Researcher: How does a small protein cover a patch of hydrophobic side chains while also accommodating the acidic and basic groups around it? That is the problem posed by this site on a DNA binding protein from Caudoviricetes, and the starting design is a 68-residue minibinder.

Target sequence: MSKTEAYVATLPKCDLCRELGRTTDAHYDGKTKLGPWASMCDEHFEKFGIGLGTGVGQKYVVGEAPKVTEEERRQKVQEALRNNSMADLEDAVGDGDIADYL

Starting binder: QRFFMAFLSSSWSPEDYRAMLALMKRKLSRENLITQLKMIIEFLEEKGSEELREVLEEAKRVLREAEQ

Predicted starting complex, target first:
């Protein structure tokens, strides 16, 4: 399932604006056309961003992520185990107990 | 790739390039930085823009520093 949104408590700052000495909220996190991954405002995402999707980029949404179904959570656990990623496993389990999914 | 660069960067200002060069220096490994700088330099030399001449010189200086 392709992920296009990332939930955050507050918006990060645009990395490109920072290099220019400015402070601007970032609305996107993603790969840039020249390689580096960056938090970007609307202007810089339009210029340097590649798009939205898993491994490509996400739009920041302020707030809590929607609850996932148990089926969706189980699918994410299996994917994390396949990838040997403890971070992904912890994200998939959330507040739950990892042992319940092993 | 060079063709991808030409298509996607045709509207970038000198300020846009400077921000990206700074980000590349901060975030890319030495090997990836060298690779990307060579592509940018080739593109800018082919474009021949007077507006971007200083960006081209900066990119060349960064490349020389990275290759030591």
């Amino acid at each position: 399932m392709s992920k296009t949104e990332a939930y955050v408590a507050t918006l990060p700052k645009c990395d490109l604006c920072r290099e220019l000495g400015r402070t601007t909220d970032a609305h996107y996190d993603g790969k840039t056309k020249l390689g580096p991954w960056a938090s970007m405002c609307d202007e810089h995402f339009e210029k340097f961003g590649i798009g939205l999707g898993t491994g490509v980029g996400q739009k920041y949404v302020v707030g809590e992520a929607p609850k996932v179904t148990e089926e969706e959570r189980r699918q994410k656990v299996q994917e994390a185990l396949r990838n040997n990623s403890m971070a992904d496993l912890e994200d998939a389990v959330g507040d739950g107990d990892i042992a319940d999914y092993l | 790739q060079r063709f991808f660069m030409a298509f996607l960067s045709s509207s970038w200002s000198p300020e846009d390039y400077r921000a990206m060069l700074a980000l590349m220096k901060r975030k890319l490994s030495r090997e990836n930085l060298i690779t990307q700088l060579k592509m940018i330099i080739e593109f800018l030399e082919e474009k021949g823009s007077e507006e971007l001449r200083e960006v081209l010189e900066e990119a060349k200086r960064v490349l020389r520093e990275a290759e030591q």

Modeller: The structures and outcomes here are all predictions, with no measured affinities behind them. The binder's second helix lies across the target's L16, L20, L34, P36 and F48, and forms salt bridges with the target's D15, E19, R22 and K47. Each step is compared with the baseline, meaning the best design so far, and every mutation is in the binder.

Researcher: The first step is A19S/L23M, in the second helix. A19 rests against target L16 and L20, and L23 against target L16 and P36. What happens?

Modeller: The pair is predicted to destabilize the complex greatly, so the baseline stays. No reliable bound arrangement emerges. A hydroxyl among leucines or a reshaped hydrophobic side chain could be responsible, but the two effects cannot be separated.

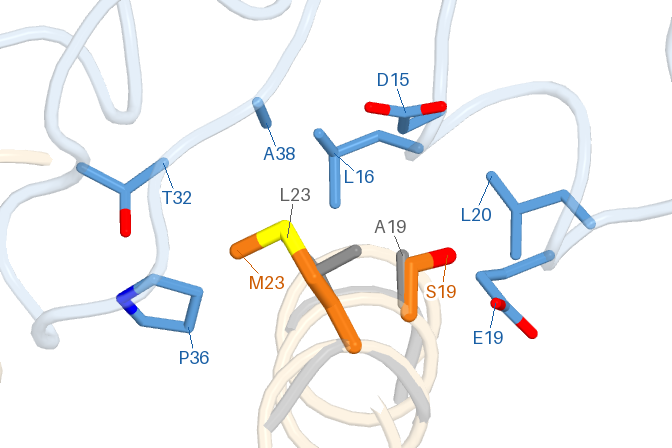
A19S/L23M is overlaid on the baseline pose, with old side chains gray, new ones orange, and target residues including L16, L20 and P36 blue. Only one of the repeated predictions is pictured each time, with dashes for its possible hydrogen bonds; some don't hold up in repeat predictions, and the text doesn't count them.

Researcher: What about I40L, in the third helix, where isoleucine touches target L34?

Modeller: Predicted binding is essentially unchanged, and I40 stays. Leucine only grazes target L34, while binder Q36 gains contact with it and binder M20 and L28 reach target P36 and G35, respectively. These shifts may offset one another.

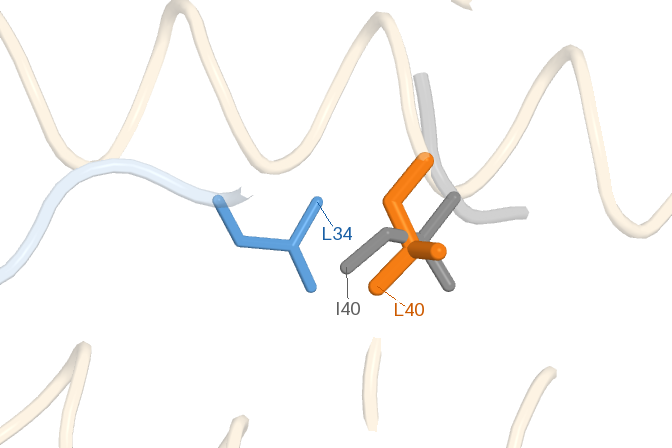
I40L is shown beside target L34.

Researcher: D16, in the second helix, lies against target K47 and F48 and forms a salt bridge with that lysine. How does D16M fare?

Modeller: It is strongly disfavored by the calculation and is dropped. The binder cannot be placed with confidence. Methionine could in principle suit a phenylalanine neighbor, but it lacks the charge that probably helps position this helix.

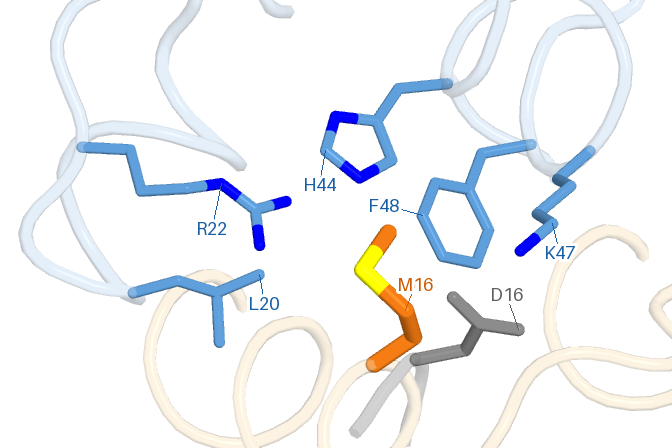
D16M is overlaid on the baseline pose near target H44, K47 and F48.

Researcher: And F4K/L23E? F4, in the first helix, has no consistent target contact, while L23 meets target L16 and P36.

Modeller: This is a far poorer predicted binder, and neither mutation is kept. Its placement is uncertain. Burying a carboxylate against leucine and proline is a plausible cost, though F4K might also disturb the binder's own fold.

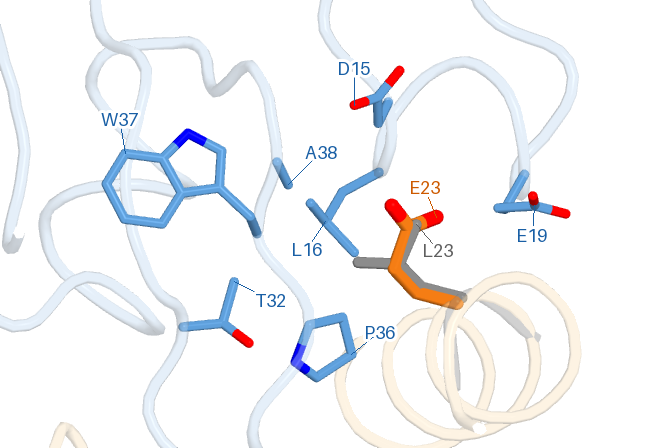
L23E is overlaid on the baseline pose near target D15, L16, E19 and P36.

Researcher: K27, at the end of the second helix, pairs with target D15, touches target P36 and hydrogen-bonds to the backbone of target W37. What does K27R do?

Modeller: It is predicted to stabilize the complex and joins the baseline. Arginine keeps the salt bridge and backbone bond and also lies against target D15, despite approaching the positive target R18. Binder M20 and L28 gain contacts with target P36 and G35, respectively. The broad guanidinium group may serve both polar partners more easily than lysine's single amine.

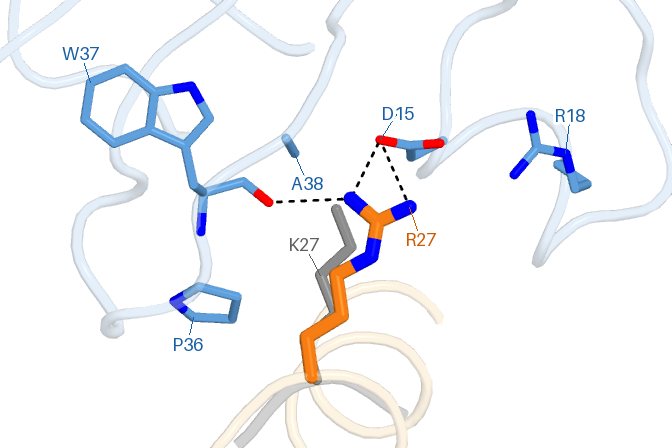
K27R is shown with target D15, R18, P36 and W37.

Researcher: Binder E15, early in the second helix, touches target L20 and forms a salt bridge with target R22. What comes of E15D?

Modeller: The calculation has no real preference, so E15 remains. The shorter acid still touches target L20 but loses the salt bridge, and binder D16 comes near the like-charged target E43. The lost bridge may contribute little, as is common for exposed ion pairs.

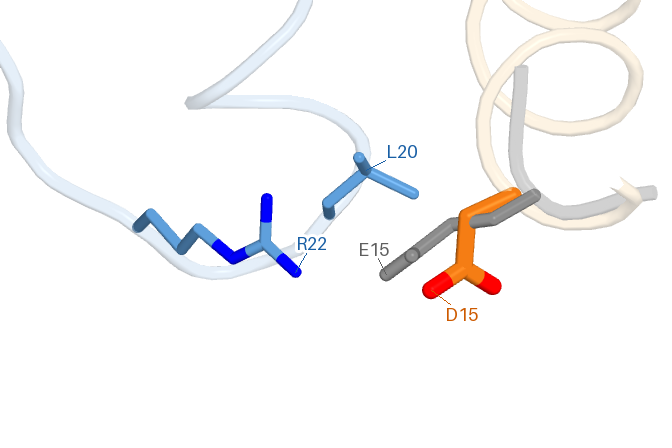
E15D is shown with target L20 and R22.

Researcher: What about D16R, replacing the aspartate that sits against target F48 and pairs with target K47?

Modeller: That is expected to hurt badly, and D16 stays. There is no dependable model of the complex. Losing the acid again seems the likely cause, perhaps compounded by repulsion from the lysine.

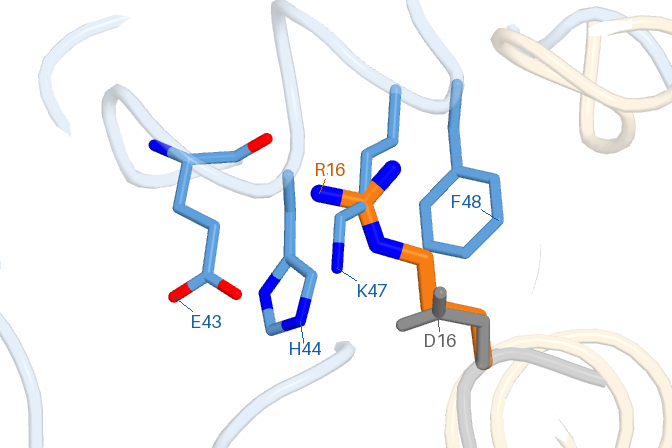
D16R is overlaid on the baseline pose near target E43, H44, K47 and F48.

Researcher: M20R/A22G changes the middle of the second helix. M20 contacts target L16, T32, L34, P36 and F48, and A22 touches target E19. What is predicted?

Modeller: The calculation heavily disfavors the pair, leaving the baseline intact. No clear binding mode appears. Arginine would put a charge in a largely hydrophobic hollow, and glycine tends to weaken helices, so either could contribute.

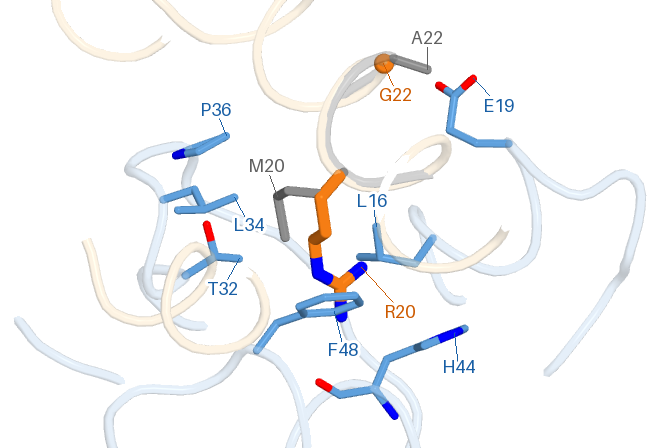
M20R/A22G is overlaid on the baseline pose near target L16, E19, L34 and F48.

Researcher: And A19E/M20R? A19 faces target L16 and L20, beside the hollow that M20 fills.

Modeller: This too is a much poorer predicted binder and is set aside. Its contacts cannot be assigned reliably. Both new charges would have to shed water against nonpolar surface. M20R is common to this step and the previous one, which casts suspicion on it without isolating its effect.

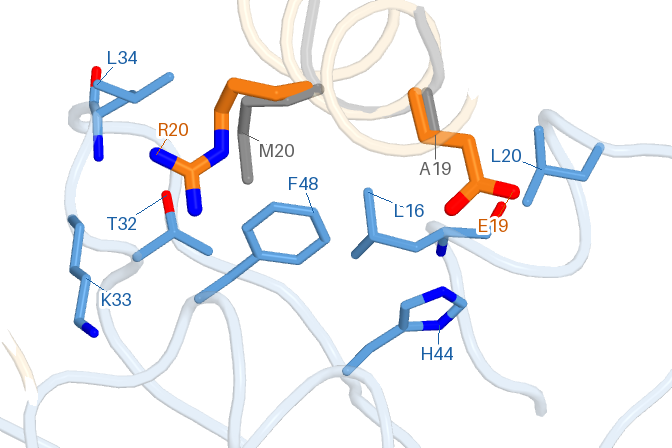
A19E/M20R is overlaid on the baseline pose near target L16, L20, L34 and F48.

Researcher: W12, in the loop after the first helix, touches target K33, L34, K47 and F48 and hydrogen-bonds to the K47 backbone. How does W12Y compare?

Modeller: It is expected to hurt and is not adopted. Tyrosine keeps the hydrogen bond and the contacts with target K47 and F48, but misses target K33 and L34, which also lose contact with binder L8 and M24, respectively. Reduced coverage on that side may explain the result.

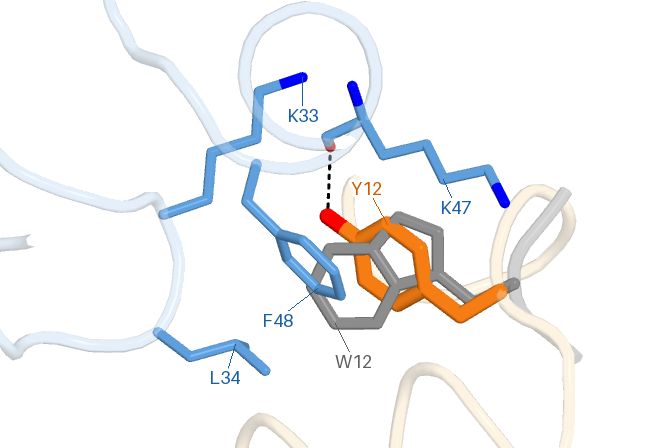
W12Y is shown with target K33, L34, K47 and F48.

Researcher: What happens with W12M, at that same tryptophan spanning target K33, L34, K47 and F48?

Modeller: The mutation is predicted to destabilize the complex, so the baseline holds. Methionine reaches only target K47 and F48, without the backbone bond. Binder D16 gains a hydrogen bond to target H44 but nears target E43, and binder L23 trades target P36 for target D15. Apparently these changes do not replace what the ring supplies.

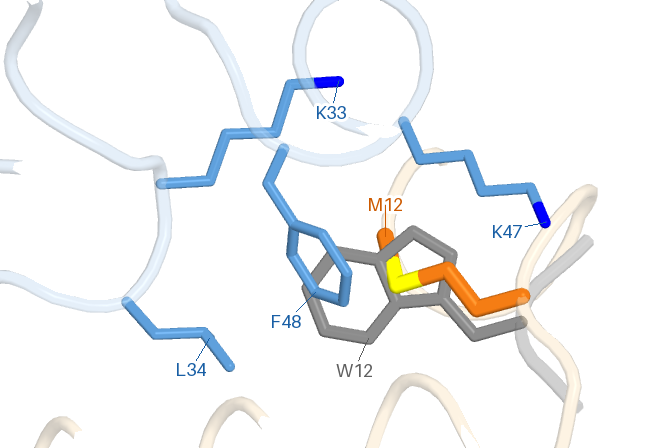
W12M is shown with target K33, L34, K47 and F48.

Researcher: W12E/R27N changes that tryptophan together with the arginine that engages target D15 and the W37 backbone. What follows?

Modeller: The result is a poorer predicted binder, and neither mutation carries forward. E12 has no lasting target contact, and N27 only brushes target P36 and W37. Among other shifts, binder F7 replaces L8 against target K33, and binder E15 loses its bridge to target R22. Weaker contact at both ends of the site is a plausible cause, with each mutation's share unknown.

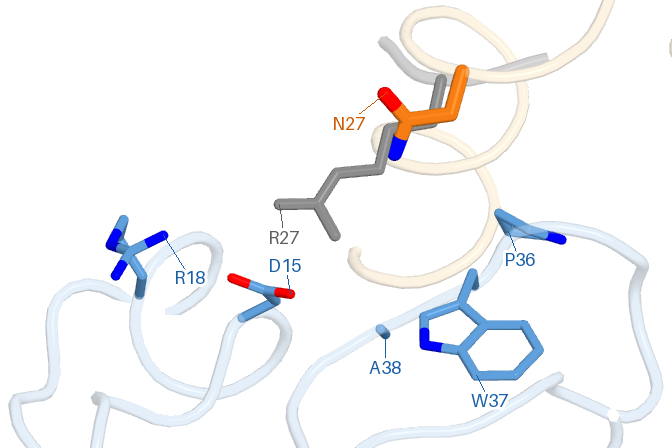
R27N is shown with target D15, R18, P36 and W37.

Researcher: What about A19F, where alanine meets target L16 and L20?

Modeller: It is expected to hurt severely, and A19 stays. The prediction settles on no trustworthy arrangement. Phenylalanine suits leucines chemically, so size is the likelier problem: there may be room for little more than a methyl group.

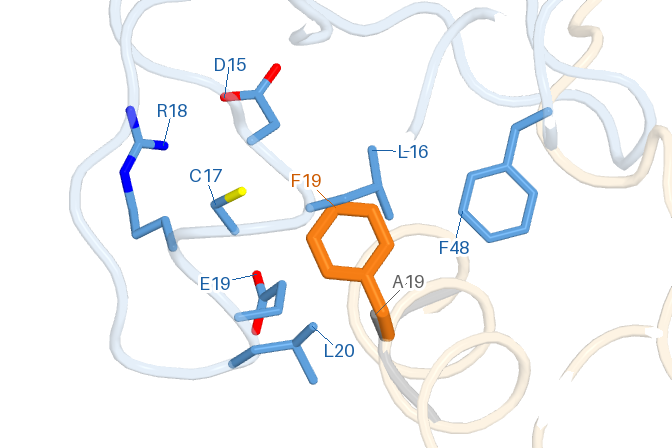
A19F is overlaid on the baseline pose near target L16, E19 and L20.

Researcher: How does D16I do, at the aspartate beside target K47 and F48?

Modeller: It is sharply disfavored by the calculation and is discarded. The bound geometry is again uncertain. Methionine, arginine and isoleucine all give this outcome as single mutations, suggesting that the short, charged aspartate supplies something that bulk cannot.

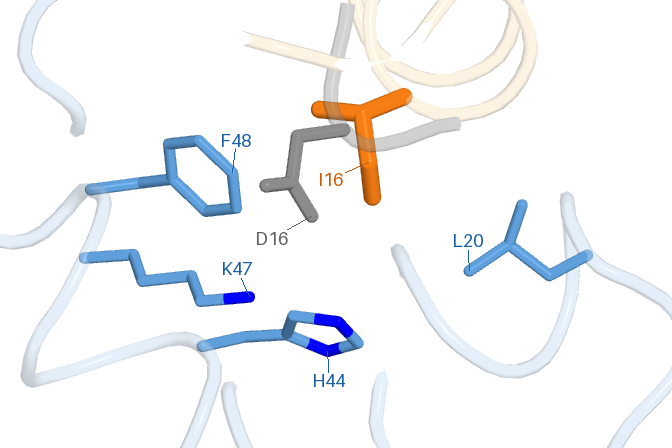
D16I is shown with target L20, H44, K47 and F48.

Researcher: L28, in the loop after the second helix, rests on target G35 and P36. What does L28H bring?

Modeller: A poorer predicted binder, so leucine remains. Histidine keeps both contacts and adds a hydrogen bond to the backbone of target L34, while target P36 gains binder R27 and loses binder M20. The new bond may not repay the cost of partly burying a polar ring.

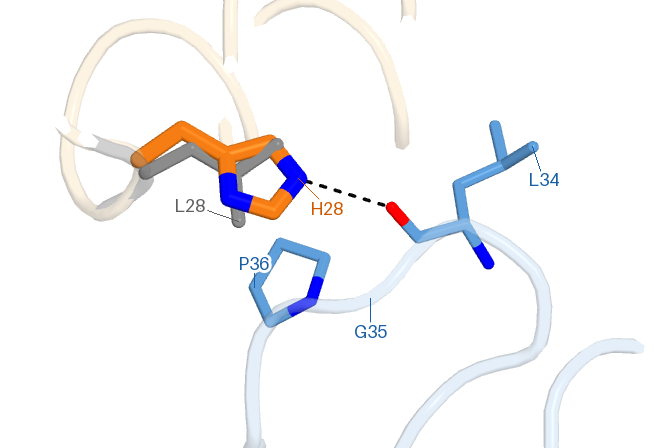
L28H is shown with target L34, G35 and P36.

Researcher: And A22H/L28F, with A22 against target E19 and L28 against target G35 and P36?

Modeller: Together they are predicted to destabilize the complex greatly, and both are dropped. The new residues keep the same partners. Binder L8 loses target K33, and binder R27 shifts its packing from target D15 to P36. These contacts do not explain so large an effect.

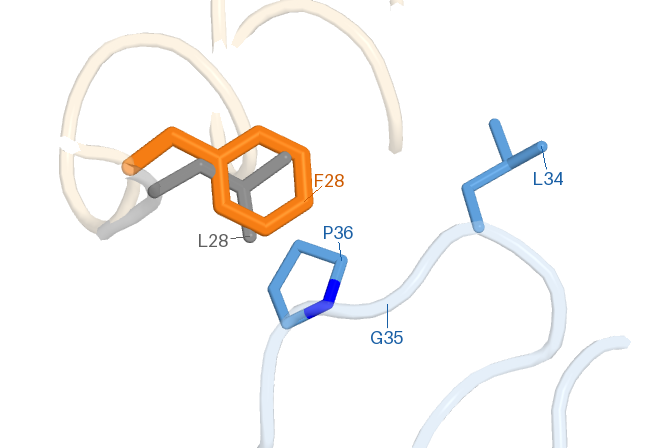
L28F is shown with target L34, G35 and P36.

Researcher: What about S10N/W12P? S10, in the first helix, has no regular target contact, while W12 spans target K33, L34, K47 and F48.

Modeller: The pair is favored by the calculation and enters the baseline. N10 reaches target E46, and P12 rests on target F48. Binder Y17 gains target L34, and binder D16 hydrogen-bonds to target H44, though close to target E43. Binder L8 and L23 lose target K33 and P36, respectively. Proline may stiffen the loop while Y17 covers surface vacated by tryptophan, a contact the other replacements at position 12 do not gain. Neither mutation can be credited alone.

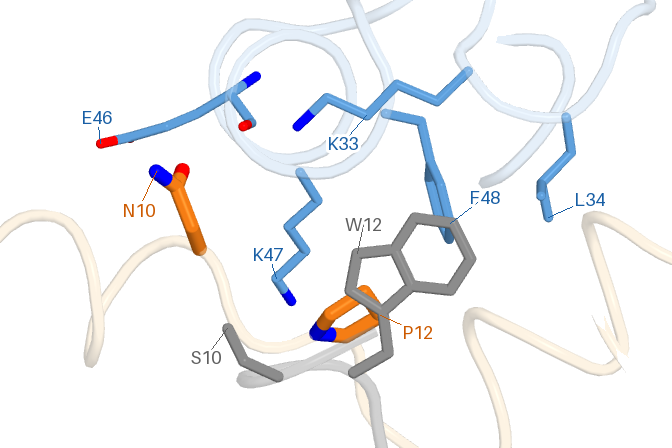
S10N/W12P is shown with target K33, L34, E46, K47 and F48.

Researcher: Which design comes out best overall?

Modeller: The one carrying S10N/W12P/K27R, a far better predicted binder than the starting design, with a confidently modelled interface.

Final binder: QRFFMAFLSNSPSPEDYRAMLALMKRRLSRENLITQLKMIIEFLEEKGSEELREVLEEAKRVLREAEQ

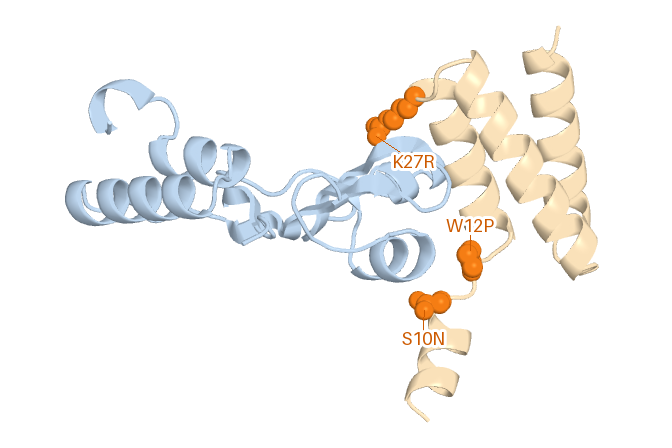
The whole final complex shows the target in pale blue and the binder in pale orange, with the S10N/W12P/K27R side chains as orange spheres.

Researcher: What does this target want from a binder?

Modeller: The predictions favor a helix with a closely fitted nonpolar center and charged anchors on either side. On the binder, that means a small A19 against target L16 and L20, hydrophobic M20, L23 and M24 across the central patch, and leucine at 28 over target G35 and P36. The anchors are aspartate at 16, facing target K47 and H44, and arginine at 27, facing target D15 and the W37 backbone.

Around the binder's first loop, N10 with P12 is preferred as a pair; with serine at 10, tryptophan is favored over tyrosine or methionine at 12. Binder positions 15 and 40 tolerate the conservative mutations considered. The predictions argue against replacing the binder's D16, adding bulk at 19 or putting histidine at 28. They also disfavor charges at 19, 20 and 23, although that evidence comes only from paired mutations.